Reshaping a Minibinder Against Histidinol-Phosphatase

The starting design is a 66-residue, three-helix minibinder modelled against the loops of a histidinol-phosphatase from unclassified Theionarchaea. All structures and binding outcomes here come from computation, not experiment.

Target sequence: MIDYHVHSTYSMDGQSSLHSYVYTAQECNLKEIGFAEHVDLDPYLWGYNFLDFPRYRAALTQLQESTSLPIRCGIEVSYQPHLEGSIKEYISQTECDFVIGSVHEVDRVTMDRTFLQRYNPQEYFKTTENLITSGICDIVGHLEYFKRWGGSYSSLEYKDDICGLLQQMIEHHLVLEINTSGLRHPCQDTYPSLEVITWYKELGGELICLGSDAHHTEDTAFQFSSVIKQLKLKGFKIAANFSKRTLNYVEL

Starting binder sequence: RFDIDEWIRLNAEFAEQIQAKGEDDLTEDERALLRLMRRMYQDGGSPNDEEAFRIIIERMREILRQ

A model of the two together, with the target as the first chain:
Amino acid sequence: MIDYHVHSTYSMDGQSSLHSYVYTAQECNLKEIGFAEHVDLDPYLWGYNFLDFPRYRAALTQLQESTSLPIRCGIEVSYQPHLEGSIKEYISQTECDFVIGSVHEVDRVTMDRTFLQRYNPQEYFKTTENLITSGICDIVGHLEYFKRWGGSYSSLEYKDDICGLLQQMIEHHLVLEINTSGLRHPCQDTYPSLEVITWYKELGGELICLGSDAHHTEDTAFQFSSVIKQLKLKGFKIAANFSKRTLNYVEL
Amino acid sequence: RFDIDEWIRLNAEFAEQIQAKGEDDLTEDERALLRLMRRMYQDGGSPNDEEAFRIIIERMREILRQ
């Protein structure tokens, strides 16, 4: 069991220390933990330029000396098309184990609870396609994140759009994040939905990783046991893990 | 309206101060501002309310004058 999406106090909205996550990961018998601290390069975002990456990396290096638990240094970048050059430059200057690319903004506006009243989901899918083809990330974060507030959205209605994205992810060898935070959000669903994960498998997709999107230690590996059981029933047997941007496999 | 150039300067200075101190050494004023910003971030991840943004800038100024 591996969690690749947790936020410490090195993210503006993180509530727990790196040390606290390592203790929790050991108590949960995690085989590995990956931190995915926020990287926001849009000056209109609350988290703009918050992460001191050199300090973060040094803190993880020191913490790794105190435990046999593999600790990975990752980032979650907020992707927008106009930031692509800045994001690539940022990544070229960092020593990450993995990069999660996430779409939090469409048309330069954060997707809030009114997003589906103002935008068609196809705007999100177009932005996500740009992320997938950009060459920026290793892992595509929380697909369908705009659904978090609940409502009438259905993955099935957008099957062609979603399957097009999944095919491109497979072609570019990107890992699909299975994000469990939606199970504690109003939508009460994973990101992406189990239906989308089934389509991914049907299309020949095999590269997955789990993320809790924890912002405090209590949400570490949130509902992973239940979700892993469902993934195994769909025929998934391995998860991806990373060291220095190099993809490897572990038992799911 | 909020001044974007001032936001960029204050936010960079505040982030550097927070990251340099570490969680255990933060003042109560710093912790309170981080709690407010966390709530704003979790609601939308960007400033959707210019009045809330102005309040945050004012508190940053107060904290950073020390």

Target residues are labelled as such, and all others belong to the binder. Helix 1 runs along target P43, Y44, Y48 and F50. W7, M40, P47 and I56 gather around target W46, while Y41 on helix 2 also touches it and hydrogen bonds to target H38 and D40. Each step makes one or more swaps in the template, the best design so far.

Step 1 combines I4D, Y41G and P47K. I4 rests on target P43 and Y44, Y41 supplies the hydrogen bonds just described, and P47 lies against target Y44, L45 and W46. The variant underperforms in silico and is set aside. It cannot be placed reliably on the target, perhaps because three packing side chains give way to two charges and a glycine.

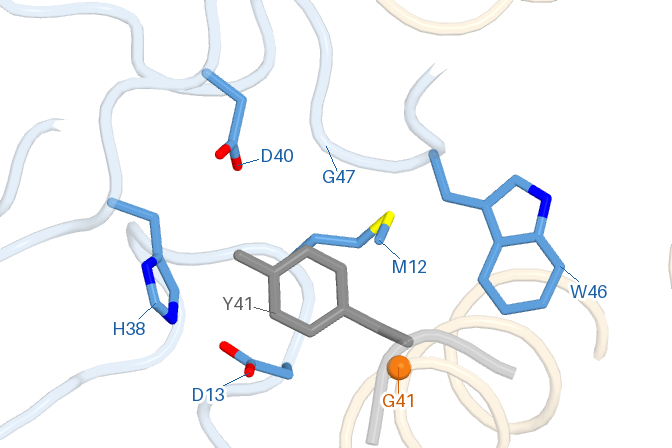
Y41G beside target M12, D13, H38, D40 and W46, with the old side chain gray, the new one orange and target residues blue. Each close-up shows one of several predicted models, with close polar atoms joined by dashes; some don't hold up in repeat predictions, and the text doesn't count them.

Step 2 pairs I18N, at a helix 1 contact with target F50, with P47V, in the loop beside target W46. The result is a predicted loss, and the template stays. Again no dependable binding arrangement emerges. A polar group at a hydrophobic contact or the loss of proline's rigidity could be responsible.

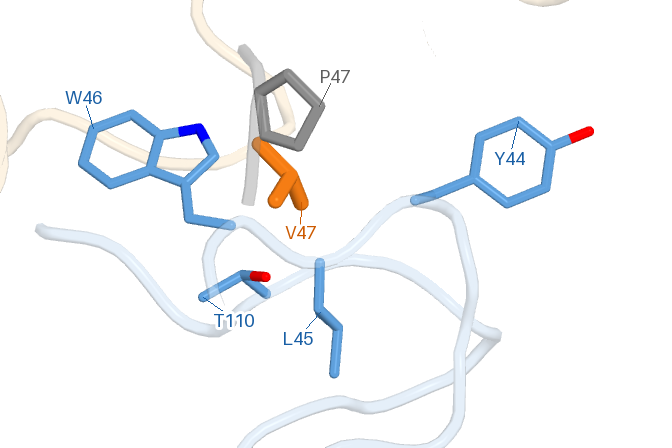
P47V with target Y44, L45, W46 and T110.

Step 3 tries A15N and G45I. A15 on helix 1 touches target F50, and loop residue G45 grazes target L45 and W46. The modelled interaction gets much stronger, and both swaps enter the template. N15 keeps the packing and hydrogen bonds to the backbone of target Y48 and N49, while the I45 backbone bonds to target W46. Elsewhere E16 forms a salt bridge with target R55, though it nears the like charge of target D52, and Y41 loses its hydrogen bonds. The new polar contacts plausibly outweigh these costs, but neither swap can be credited alone.

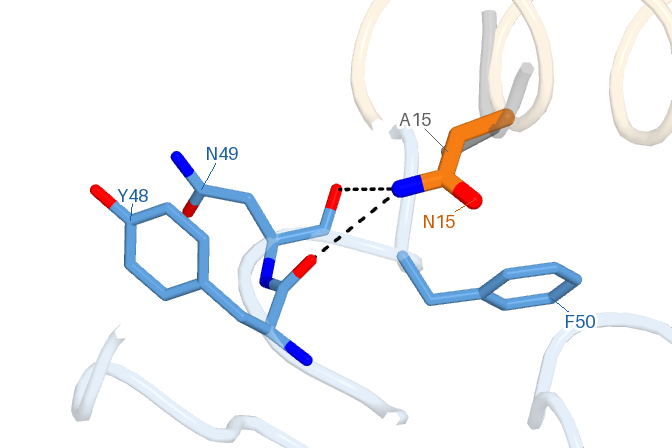
A15N with target Y48, N49 and F50.

Step 4 introduces A12K, M37A and F53V. M37 on helix 2 lies against target M12 and W46, whereas A12 and F53 have no lasting partner on the target. The calculation strongly disfavors the set, which is dropped. A37 keeps the same neighbours, but N15 loses its bond to target N49. The smaller side chains may leave gaps at the interface or within the binder.

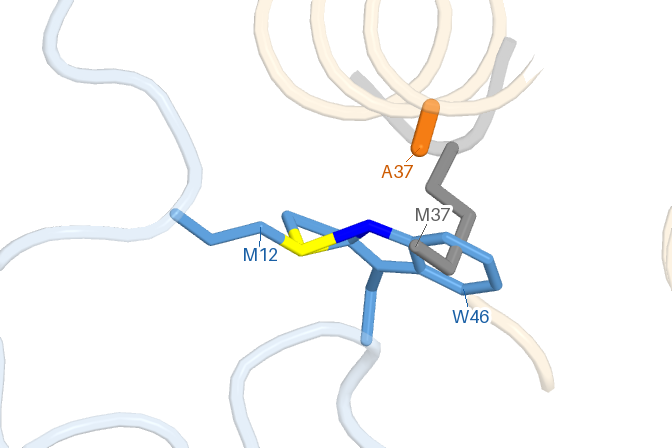
M37A with target M12 and W46.

Step 5 makes one swap, I8V, where helix 1 meets target P43 and Y48. Predicted binding is essentially unchanged, and the template keeps I8. Valine, one carbon smaller, reaches only target Y48, suggesting that the extra carbon contributes little.

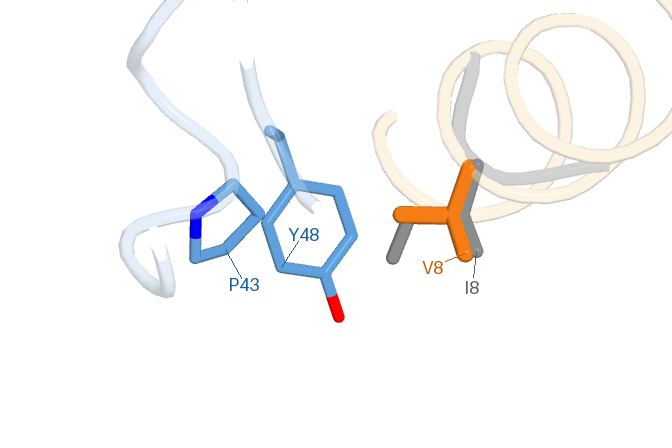
I8V with target P43 and Y48.

Step 6 changes adjacent loop residues with S46L and P47Y. S46 brushes target Y44 and W46, and P47 sits against the same stretch. The pair is predicted to weaken binding and is not kept. L46 meets target W46, while Y47 bonds to that residue's backbone and touches target Y44 and T110. The binder shifts, and I4 and I8 lose some packing, so the added bulk may be accommodated at the expense of helix 1.

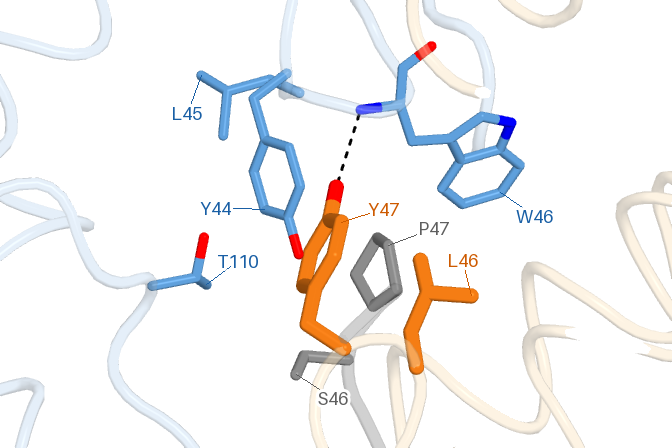
P47Y and S46L with target Y44, L45, W46 and T110, the old binder overlaid on the new pose.

Step 7 brings in E23Q, M40L and D43E. Loop residue E23 touches target T9 and bonds to the backbone of target S17. On helix 2, M40 rests on target W46 and D43 skims target D112. This variant outperforms the template in silico and replaces it. Q23 now hydrogen bonds to target T9, L40 stays on target W46, and E43 still only skims target D112. Neutralizing position 23 may help, but this step cannot separate the contributions.

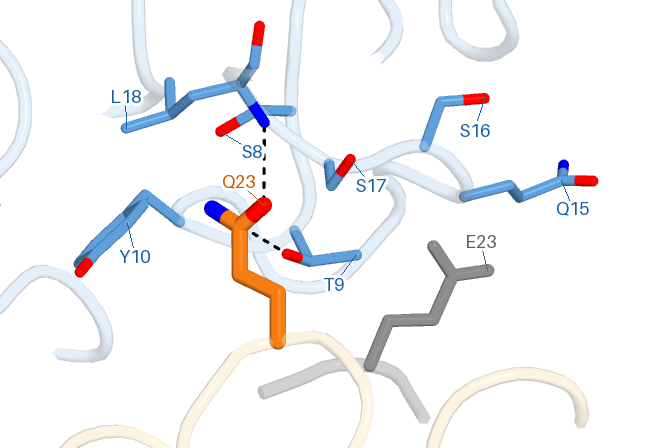
E23Q with target T9, Y10, Q15 and S17.

Step 8 applies W7L, Q23K and I56V. W7 bonds to the backbone of target P43 and, like I56 on helix 3, presses against target W46, while Q23 bonds to target T9. A large predicted loss follows, leaving the template unchanged. L7 makes no persistent contact, K23 touches target T9 without a hydrogen bond, and V56 retains its partner. Leucine has neither tryptophan's broad ring nor its hydrogen bond donor, which is probably part of the cost.

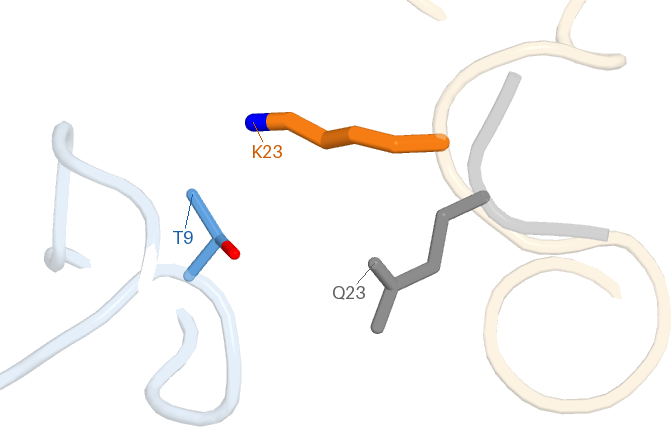
Q23K with target T9, the old binder overlaid on the new pose.

Step 9 consists of F2L, N15D and S46N. F2, near the amino terminus, lies on target Y44, N15 bonds to the backbone of target Y48 and N49, and S46 lightly touches target Y44 and W46. The modelled interaction gets much weaker, and the swaps are discarded. N46 gains a bond to target T110, but L2 disengages and D15 keeps only its packing on target F50. Charged aspartate cannot donate hydrogen bonds as asparagine does, a likely reason those bonds disappear.

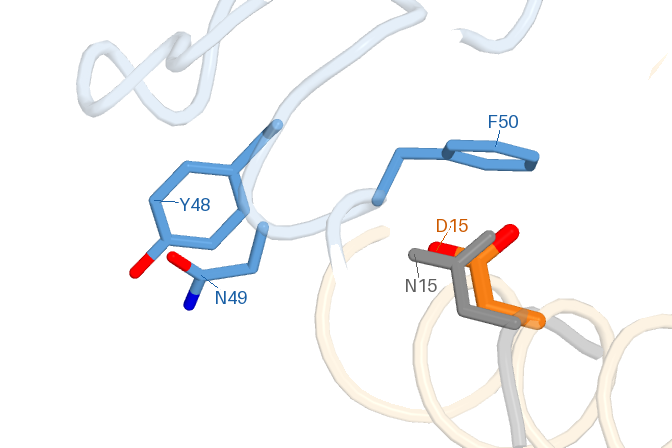
N15D with target Y48, N49 and F50.

Step 10 tests I18A and N48A. I18 contacts target F50, and loop residue N48 contacts target Y44. The variant underperforms by a wide margin in silico and is dropped. A18 no longer holds its contact, A48 only grazes its partner, and the E16 salt bridge disappears. Alanine seems too short at one or both sites.

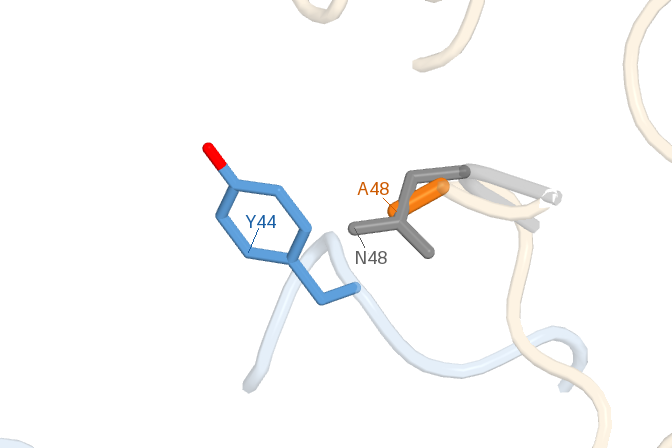
N48A with target Y44.

Step 11 joins Q23Y and P47L. Q23 sits against target T9 and S17, and P47 against target Y44, L45 and W46. The pair is strongly disfavored by the calculation, so the template stands. Y23 spreads across target T9, Y10, F50, D52 and R55, making hydrogen bonds to the target backbone, and L47 touches target W46 and T110. However, the binder moves, losing the E16 salt bridge and the I8 contact with target Y48. Extensive new contacts apparently need not repay a disturbed fit.

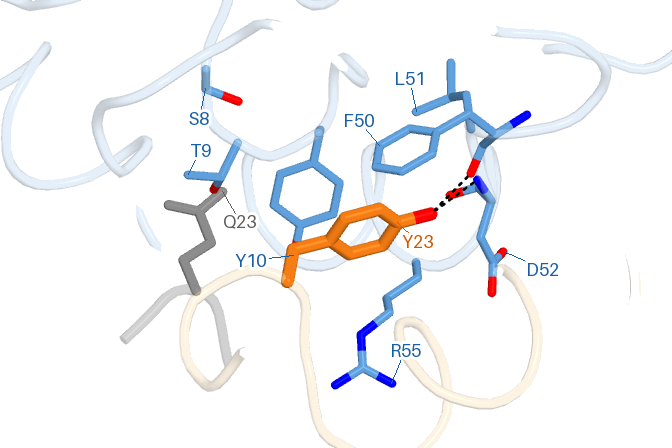
Q23Y with target T9, Y10, F50, D52 and R55.

Step 12 makes I4R and Y41H. I4 rests on target P43 and Y44, and Y41 in this template lies against target T110. These swaps are predicted to weaken binding greatly and are left behind. R4 just reaches target P43, and H41 just reaches target W46. Both replacements are more polar, and lost hydrophobic packing is a reasonable explanation.

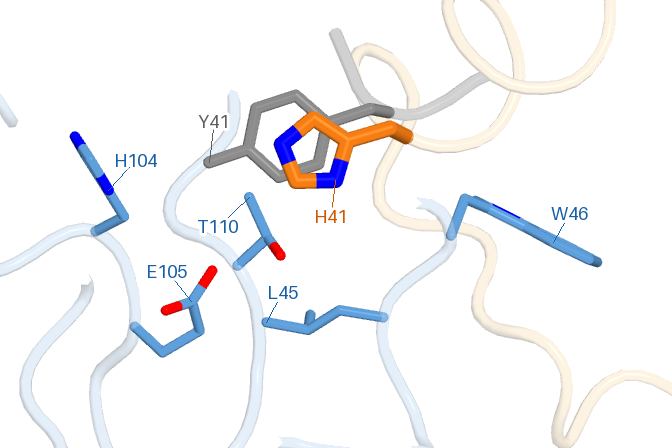
Y41H with target L45, W46, H104, E105 and T110.

Step 13 is E43D alone, restoring the original residue at a faint contact with target D112. The predicted loss is large, so E43 stays. D43 grazes target D112, R113 and W149, while Y41 moves from target T110 to target D13. With charge unchanged, glutamate's extra length appears to matter and may have contributed in step 7, although such light contacts do not explain the size of the effect.

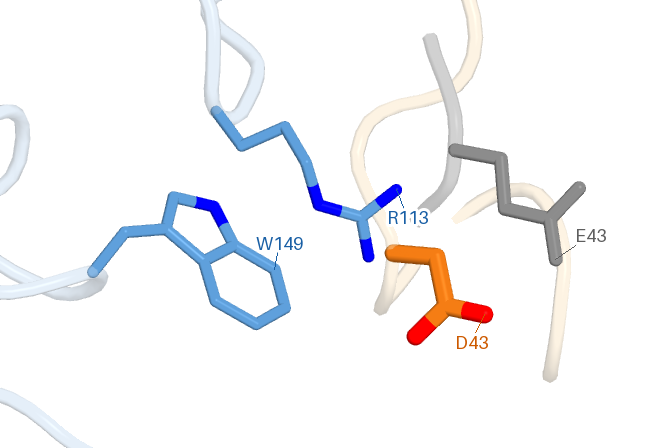
E43D with target R113 and W149.

Step 14 couples F2K with G44H. F2 covers target Y44, and loop residue G44 brushes target D112. The modelled interaction becomes far weaker, and neither swap is retained. H44 nestles among target T110, M111, D112, Y145 and W149, bonding to target Y145, but K2 has no stable partner and I18 leaves target F50. The cost may come from removing the F2 ring, from crowding a site suited to glycine, or both.

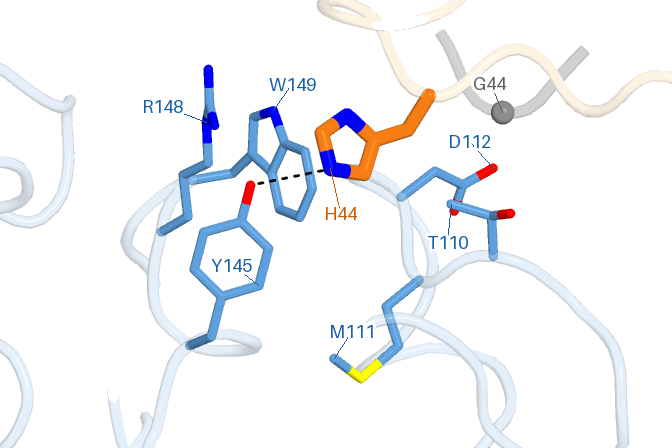
G44H with target T110, M111, D112, Y145, R148 and W149.

Step 15 examines I18L at the helix 1 contact with target F50. It underperforms in silico, and I18 remains. Leucine touches the same ring, so the partners alone do not explain the difference. Isoleucine's branching may simply fit better.

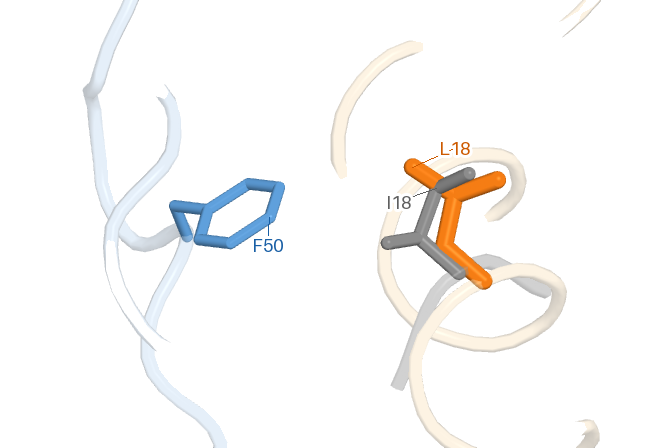
I18L with target F50.

Step 16 makes R38A on helix 2, where arginine lies against target D13. The swap brings a predicted gain and joins the template. A38 still touches target D13, L34 settles on target F50, and Y41 trades target T110 for target M12 and W46, though the I45 backbone bond is lost. Removing a long, charged side chain may let helix 2 sit more snugly on these hydrophobic residues.

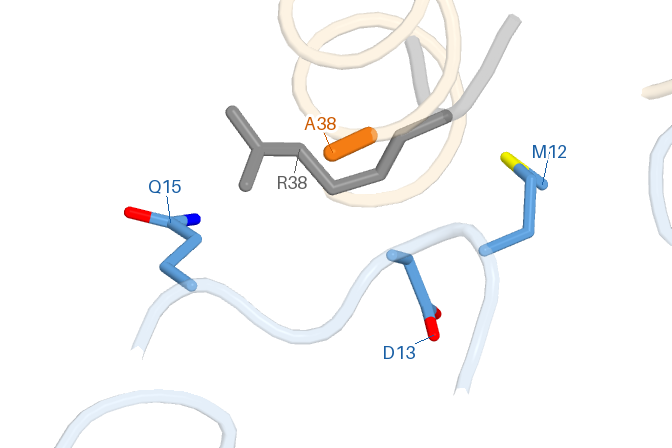
R38A with target M12, D13 and Q15.

The best design overall carries A15N, E23Q, R38A, M40L, D43E and G45I. It far outperforms the starting design in silico, and its interface is predicted with confidence.

Final binder sequence: RFDIDEWIRLNAEFNEQIQAKGQDDLTEDERALLRLMARLYQEGISPNDEEAFRIIIERMREILRQ

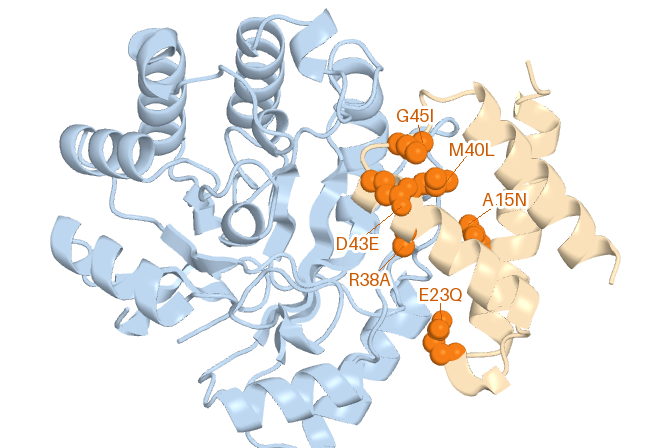
The final complex, with the target pale blue, the binder pale orange and side chains that differ from the start as orange spheres.

Against this target, the predictions favor hydrophobic cover for three aromatic residues. Target Y44 takes F2, I4 and F53. Target W46 takes a cluster including W7, M37, L40, Y41, P47 and I56. Target F50 takes L34 and I18, with isoleucine preferred to leucine at position 18.

Around that core, the favored designs have asparagine at 15 to bond with the target backbone and glutamine at 23 beside target T9, though neither was tested alone. Single swaps support glutamate over aspartate at 43 and a small alanine over arginine at 38. In the final model, the E43 and G44 backbones bond to target R113, and the small polar S46 and N48 bond to target D112.

The predictions disfavor combinations that put charge at 2 or 4, trim the packing residues at 7, 18, 37 or 41, or replace P47, although individual blame is uncertain. They also caution against bulky loop swaps that gain local contacts while helix 1 loses its own.